The target is an SMI1/KNR4 family (SUKH-1) protein from Eubacteriales, possibly a single domain of it.

Target sequence: MYNFIKKTIDNYSISINEIRMVEKKFDIIFPKNLVDFFLKYNGAEIWLCEVNKNNNRYEVAELIPIKYGRLPVEKILRWDIDDGIVEKGMIPIARDRGGNVYYLSVKTGNIVLYYVDDIENPICISSNIDEFLENFIIKK

Starting antibody Fv, numbered sequentially along each chain: VH: QVQLVQSGAEVKKPGSSVKVSCKASGYNTNSVDLNWVRQAPGQGLEWMGEIFRPDLSTYYNEKFKAKATITADKSTSTAYMELSSLRSEDTAVYYCARVRPRSNEGFDYWGQGTTVTVSS VL: DIQMTQSPSSLSASVGDRVTITCRASQDIRFLLNWYQQKPGKAPKLLIYYASKLQSGVPSRFSGSGSGTDFTFTISSLQPEDIATYFCQQTKSLTLTFGGGTKVEIK

Predicted starting complex, target first:
Amino acid sequence: MYNFIKKTIDNYSISINEIRMVEKKFDIIFPKNLVDFFLKYNGAEIWLCEVNKNNNRYEVAELIPIKYGRLPVEKILRWDIDDGIVEKGMIPIARDRGGNVYYLSVKTGNIVLYYVDDIENPICISSNIDEFLENFIIKK
Amino acid sequence: QVQLVQSGAEVKKPGSSVKVSCKASGYNTNSVDLNWVRQAPGQGLEWMGEIFRPDLSTYYNEKFKAKATITADKSTSTAYMELSSLRSEDTAVYYCARVRPRSNEGFDYWGQGTTVTVSS
Amino acid sequence: DIQMTQSPSSLSASVGDRVTITCRASQDIRFLLNWYQQKPGKAPKLLIYYASKLQSGVPSRFSGSGSGTDFTFTISSLQPEDIATYFCQQTKSLTLTFGGGTKVEIK
């Protein structure tokens, strides 16, 4: 278990079928390592973290669950389709306290941060989800 | 210049219904949730429910599920809340409010409120 | 539902005083707490979101802190225009709940 996980939420566990339903609904294929992550850690609570890129620090405050919570993956995907600004194939996985969202690109495998107030200038944070998660640094 | 403009005050008899409107402007209403909150005279705030504008799905506070019906019209950027079977305890100010864009926290803009008075 | 207990229910303070309001959740809500100001006859105004983030355009004398179940809202130097009722709100659960409010008055 990652050291940045404060606790898992038993009631947030999901099945592979539930993940496949999201894939079908939004016409997206989730990478295997992301599927494995959701099966094990869906909506786990985390300590407040940072990731570093090019001498900049980027906050990570929560993981985004499938199905559960007030802002699940499905809700953000629906927003993105209706807005048309975030390209198809971007799976929301985490966010900061300002509402900025980290996406996994199914096309490239990259983790990309989109700012709510500057959505046209996304920042590539990591080359894959494993690198992203391994680089979490707990704040204090 | 974000605005939420609600319909005017209503005086209703017990047993009747009322439909409060909330017209939004100054932002993309299709991408921002709208919430309804009530405040009885001299009381605190109670969240009643929300509507997710992209697909018009709703979620209600169980306390109000049989009382309130939340709907929206995408073409007019207007949301509605209908209160049925009005009773005197439904006398309150009813607010619509939007959630901060692309967020699940903070109602950053509120309508001016609609006073509904239920009296015999 | 997550119950939010706010204290005190009312307070009086002088201009320039430091004012502290607390909010306690019935279960762990992490950082998912907002603070609102409501002046008489007006809709609430968002001041603080995510426990400690200041909403744009809100004076820096307002601040929030805490996580888990215990949260604090502070006005560092009370001004006459700060006469209002202040509410906390949790957004952890699907059913959102507000605290009972704290009425702040000037002596």

All structures and binding effects here are predicted rather than measured, and could be wrong.

Trial 1 is heavy-chain Phe52Leu/Arg102Asn, and scoring suggests far poorer binding. In the starting design, Phe52 rests against target Lys75, Arg78 and Trp79. Arg102 touches target Trp79 and Ile119, forms salt bridges with Asp80 and Asp83, and hydrogen-bonds to Tyr103. The variant cannot be placed reliably, so there are no new contacts to read. Shrinking two side chains around target Trp79 may be too much, though neither substitution can be blamed alone. The start remains the working design.

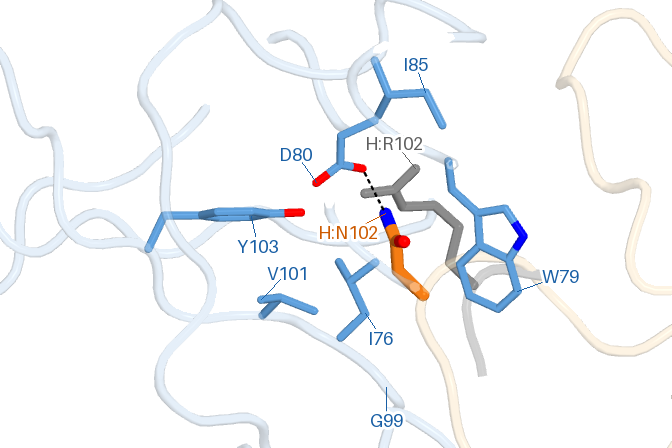
Heavy-chain Arg102Asn near target Trp79, Asp80 and Tyr103, with the old side chain gray, the new one orange and target residues blue. Each close-up shows one of several predicted models, with close polar atoms joined by dashes; the discussion ignores those that don't recur across predictions.

Trial 2 evaluates light-chain Tyr50Trp, and the predicted effect is neutral. Tyrosine hydrogen-bonds to target Glu62 and leans on Arg97. Tryptophan gives up that bond but spreads over target Ala61, Arg95, Asp96 and Arg97, apparently an even trade. Tyrosine stays.

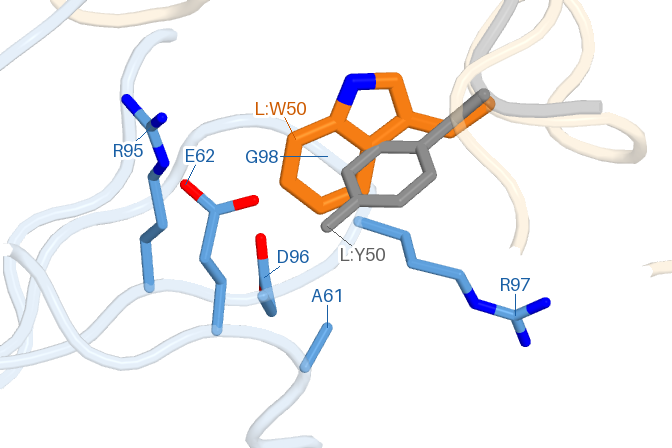
Light-chain Tyr50Trp beside target Ala61, Glu62, Arg95 and Arg97.

In trial 3, heavy-chain Ser31Asp/Pro54Thr appears to leave modelled binding no better or worse. Ser31's hydrogen bonds to target Trp79 and Asp83 disappear, and Thr54 keeps contact with target Arg78 but not Asp82. Meanwhile, heavy-chain Arg53 takes over Arg102's salt bridge with target Asp83. Such rearrangements may cushion the losses, and the pair is not kept.

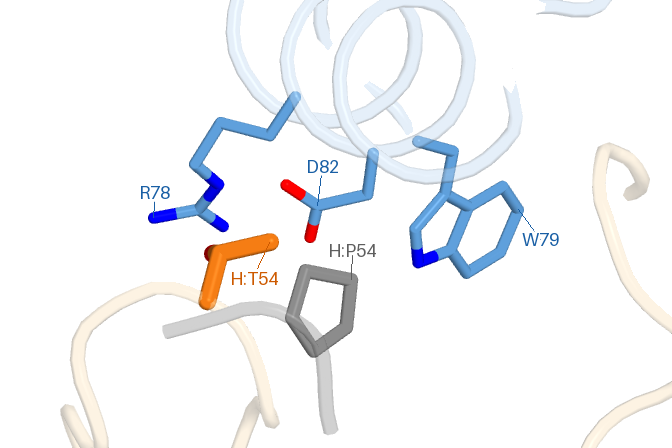
Heavy-chain Pro54Thr beside target Arg78, Trp79 and Asp82.

With light-chain Leu32Lys, trial 4, binding is expected to improve. Leucine has no stable partner, whereas lysine forms a salt bridge with target Glu62. There are costs: the new charge lies near target Arg95, light-chain Arg30 loses its own bridge to target Glu62, and heavy-chain Glu105 loses one to target Arg95. Pairing a previously idle position with an acid seems to outweigh them. Lys32 enters the working design.

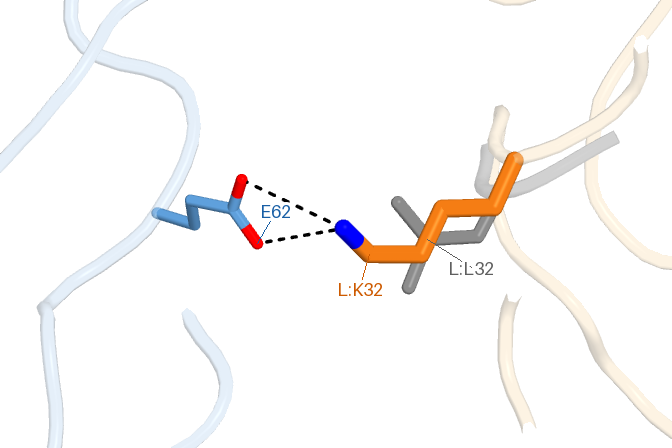
Light-chain Leu32Lys beside target Glu62.

Scoring heavy-chain Asn28Gly/Pro101His in trial 5 suggests better binding. Asn28 only grazes target Asp82 and Asp83, so glycine gives up little. Pro101 merely brushes target Val116, while histidine lies against target Trp79 and hydrogen-bonds to Asp83, which loses its bridge to heavy-chain Arg102. A flat, polar ring suits a spot where an aromatic residue adjoins an acid, but this trial cannot divide the credit. Both substitutions are carried forward.

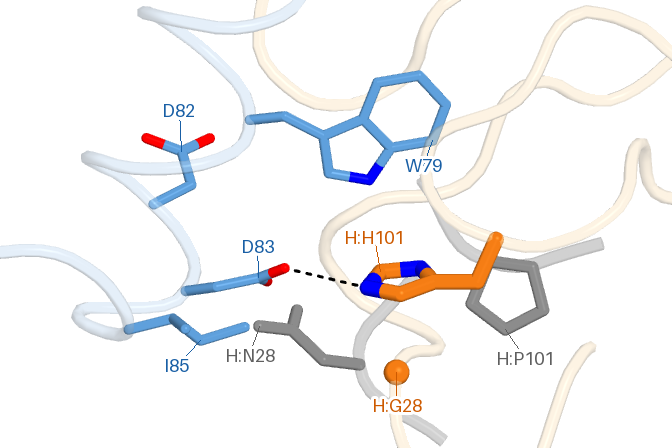
Heavy-chain Asn28Gly/Pro101His with target Trp79, Asp82, Asp83 and Ile85.

Trial 6 evaluates heavy-chain Thr29Val with light-chain Leu94Asn, and the computed call is neutral. Neither residue at position 29 holds onto the target. Leu94 sits against target Gly69 and Arg70, with a backbone hydrogen bond to the latter, while asparagine only skims them. Salt bridges gained from heavy-chain Glu50 and Arg102 to target Lys75 and Asp83, respectively, may compensate. The working design is unchanged.

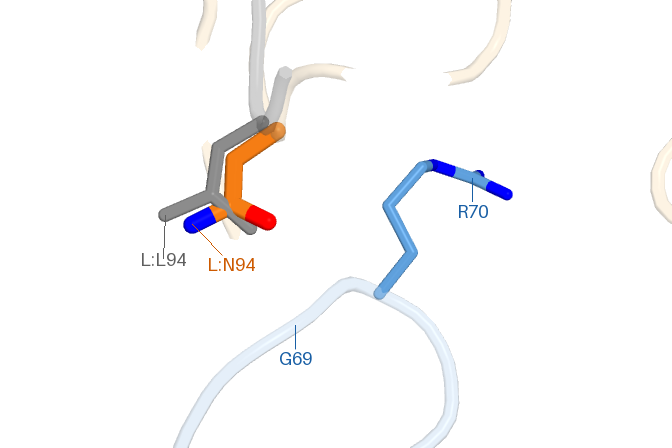
Light-chain Leu94Asn beside target Gly69 and Arg70.

In trial 7, heavy-chain Thr29Val alone leaves modelled binding about the same. Again, neither side chain engages the target. Target Asp83 swaps its hydrogen bond with heavy-chain His101 for a salt bridge with heavy-chain Arg102, which suggests that either partner will do. The substitution is set aside.

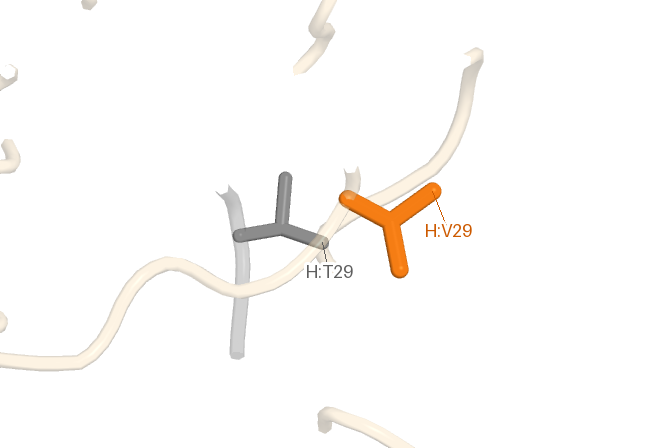
Heavy-chain Thr29Val, with no target residue near enough to draw.

With light-chain Thr91Ser, trial 8, binding is expected to be essentially untouched. Both side chains only just reach target Arg70, so threonine's extra methyl group probably contributes little. The working design keeps threonine.

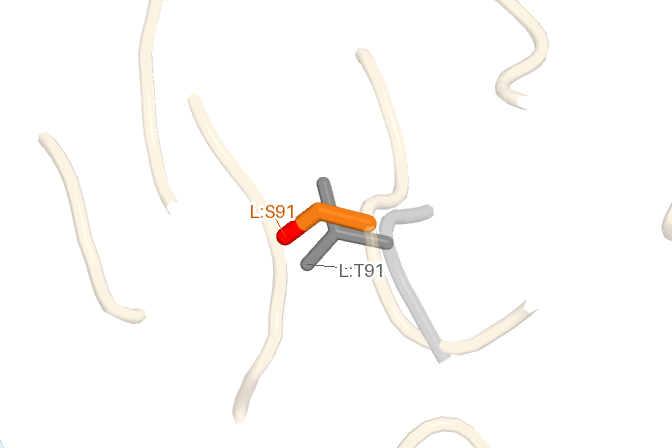
Light-chain Thr91Ser, with no target residue within drawing range.

Scoring trial 9, heavy-chain Asn104Val with light-chain Phe31Thr, suggests much poorer binding. Asn104 fits against target Arg70 and Leu71 and hydrogen-bonds to Arg95. Valine's side chain cannot make that bond, and it only brushes target Gly98, Gly99 and Val116. Phe31 covers target Ala61 and Arg97, whereas the smaller threonine scarcely reaches Arg97. Light-chain Asp28 and Lys92 also lose their salt bridges with target Lys6 and Glu45. Loosening both chains together plausibly explains the large drop, though each substitution's share is unknown. Both are discarded.

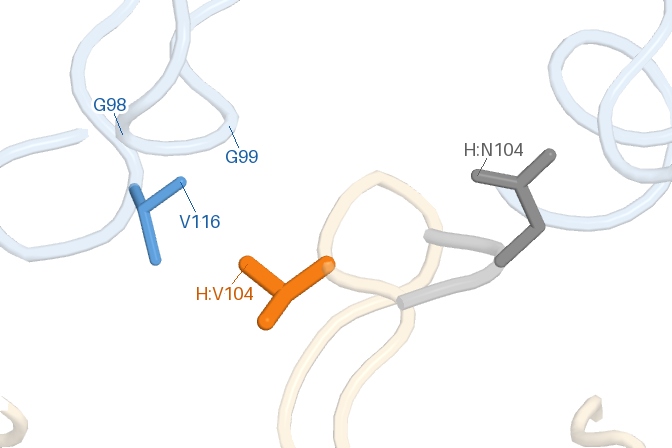
Heavy-chain Asn104Val near target Gly98, Gly99 and Val116, with the old binder laid onto the new pose.

Trial 10 evaluates heavy-chain Arg102Phe with light-chain Thr91Ser, and the prediction is neutral. Arginine's salt bridge to target Asp80 and hydrogen bond to Tyr103 vanish, but phenylalanine stays against target Trp79 and adds Leu71, Ile76 and Val101. Ser91 remains marginal. This part of the target offers both polar and greasy partners, so hydrophobic packing can apparently stand in for arginine's bonds. Neither substitution is adopted.

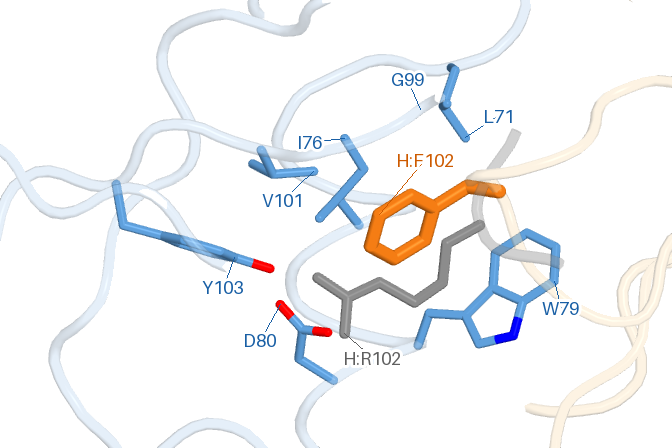
Heavy-chain Arg102Phe among target Leu71, Ile76, Trp79, Asp80 and Val101.

In trial 11, heavy-chain Arg102Phe with light-chain Leu96Ala appears to leave modelled binding no better or worse. Phenylalanine finds the same hydrophobic patch, now with a backbone hydrogen bond to target Arg95. Alanine gives up most of Leu96's contact with target Arg70, so that contact seems either modest in value or offset elsewhere. The working design stands.

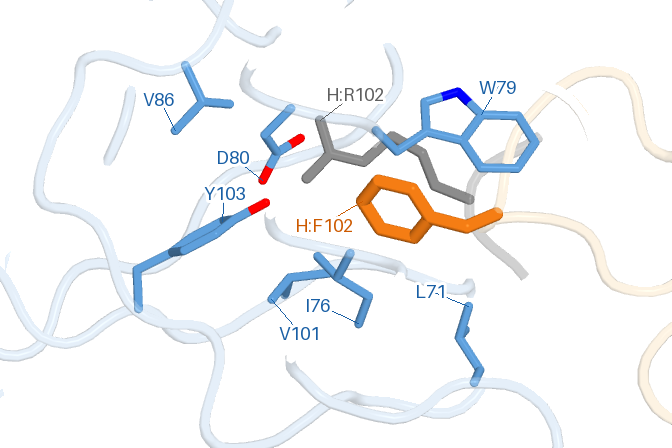
Heavy-chain Arg102Phe among target Leu71, Ile76, Trp79, Val86 and Val101.

With heavy-chain Pro54Ala, trial 12, binding is expected to be compromised. Both residues touch target Arg78, and heavy-chain Arg102 even regains its bridge to target Asp83, so the contacts do not explain the result. Loop shape may matter, but threonine is tolerated here alongside another substitution in trial 3, which argues against a strict need for proline's ring. Proline stays.

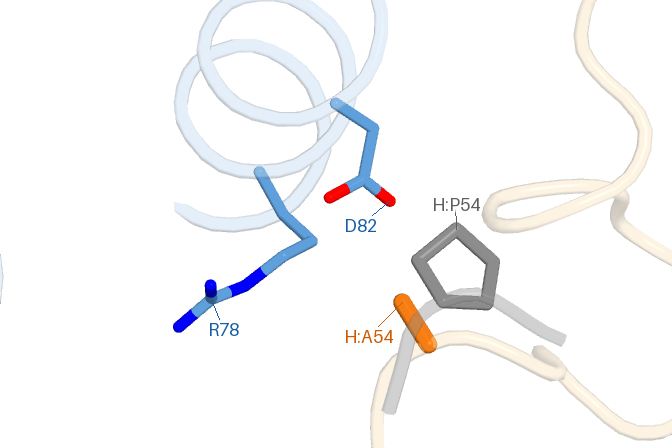
Heavy-chain Pro54Ala beside target Arg78 and Asp82.

Scoring light-chain Lys53Thr in trial 13 suggests unchanged binding. Lysine lies along target Arg97, providing contact but bringing two positive charges together. Threonine removes the repulsion and most of the contact, and the two effects may cancel. Lysine is retained.

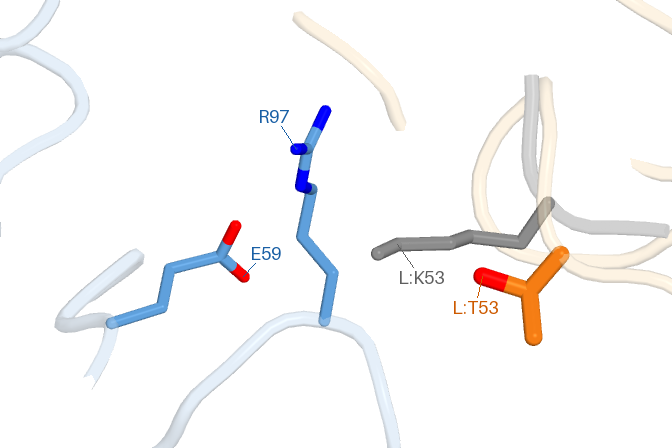
Light-chain Lys53Thr near target Glu59 and Arg97.

Trial 14 evaluates heavy-chain Tyr27Trp with light-chain Phe31His, and the computed call is unfavorable. Position 27 makes no lasting target contact with either ring. His31 still meets target Arg97 but loses phenylalanine's contact with Ala61, and heavy-chain His101 loses its hydrogen bond to target Asp83. That bond also disappears in neutral trials, so suspicion falls on the smaller, more polar ring at light-chain 31, although an indirect effect of Trp27 remains possible. Neither substitution is kept.

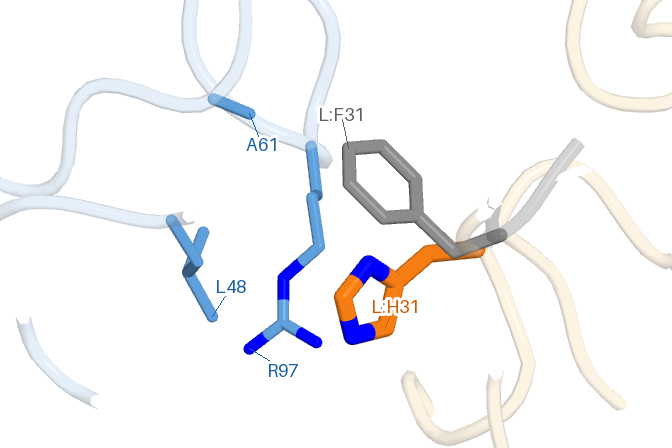
Light-chain Phe31His beside target Leu48, Ala61 and Arg97.

The best design overall is the working design from trial 5, carrying light-chain Leu32Lys and heavy-chain Asn28Gly/Pro101His. It is predicted to bind far better than the start.

Final sequence: VH: QVQLVQSGAEVKKPGSSVKVSCKASGYGTNSVDLNWVRQAPGQGLEWMGEIFRPDLSTYYNEKFKAKATITADKSTSTAYMELSSLRSEDTAVYYCARVRHRSNEGFDYWGQGTTVTVSS VL: DIQMTQSPSSLSASVGDRVTITCRASQDIRFKLNWYQQKPGKAPKLLIYYASKLQSGVPSRFSGSGSGTDFTFTISSLQPEDIATYFCQQTKSLTLTFGGGTKVEIK

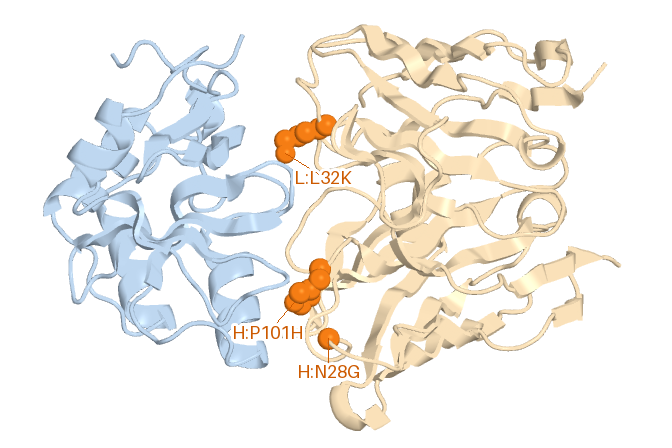
The whole final complex, with the target pale blue, the binder pale orange and side chains that differ from the start as orange spheres.

Against this target, the predictions favor surrounding its helical Trp79 with large side chains: heavy-chain Phe52, His101 (tested only together with Gly28), and either arginine or phenylalanine at 102. They also favor matched charges. The clearest case is light-chain Lys32 facing target Glu62. In the final model, light-chain Arg30 and Lys92 also pair with target Glu45, and heavy-chain Asp33 and Glu50 with target Lys75 and Arg70, though no trial substitutes them. A hydrophobic ring at light-chain 31, over target Ala61 and Arg97, and a polar side chain at heavy-chain 104, reaching target Arg95, both look worth keeping, on evidence from paired substitutions only.

The predictions argue against shrinking heavy-chain 52 and 102 together, placing alanine at heavy-chain 54, or making either tested pair that replaces light-chain Phe31. Heavy-chain 29 and 31 and light-chain 50, 53, 91, 94 and 96 tolerate the substitutions tried, but offer no predicted gain from them.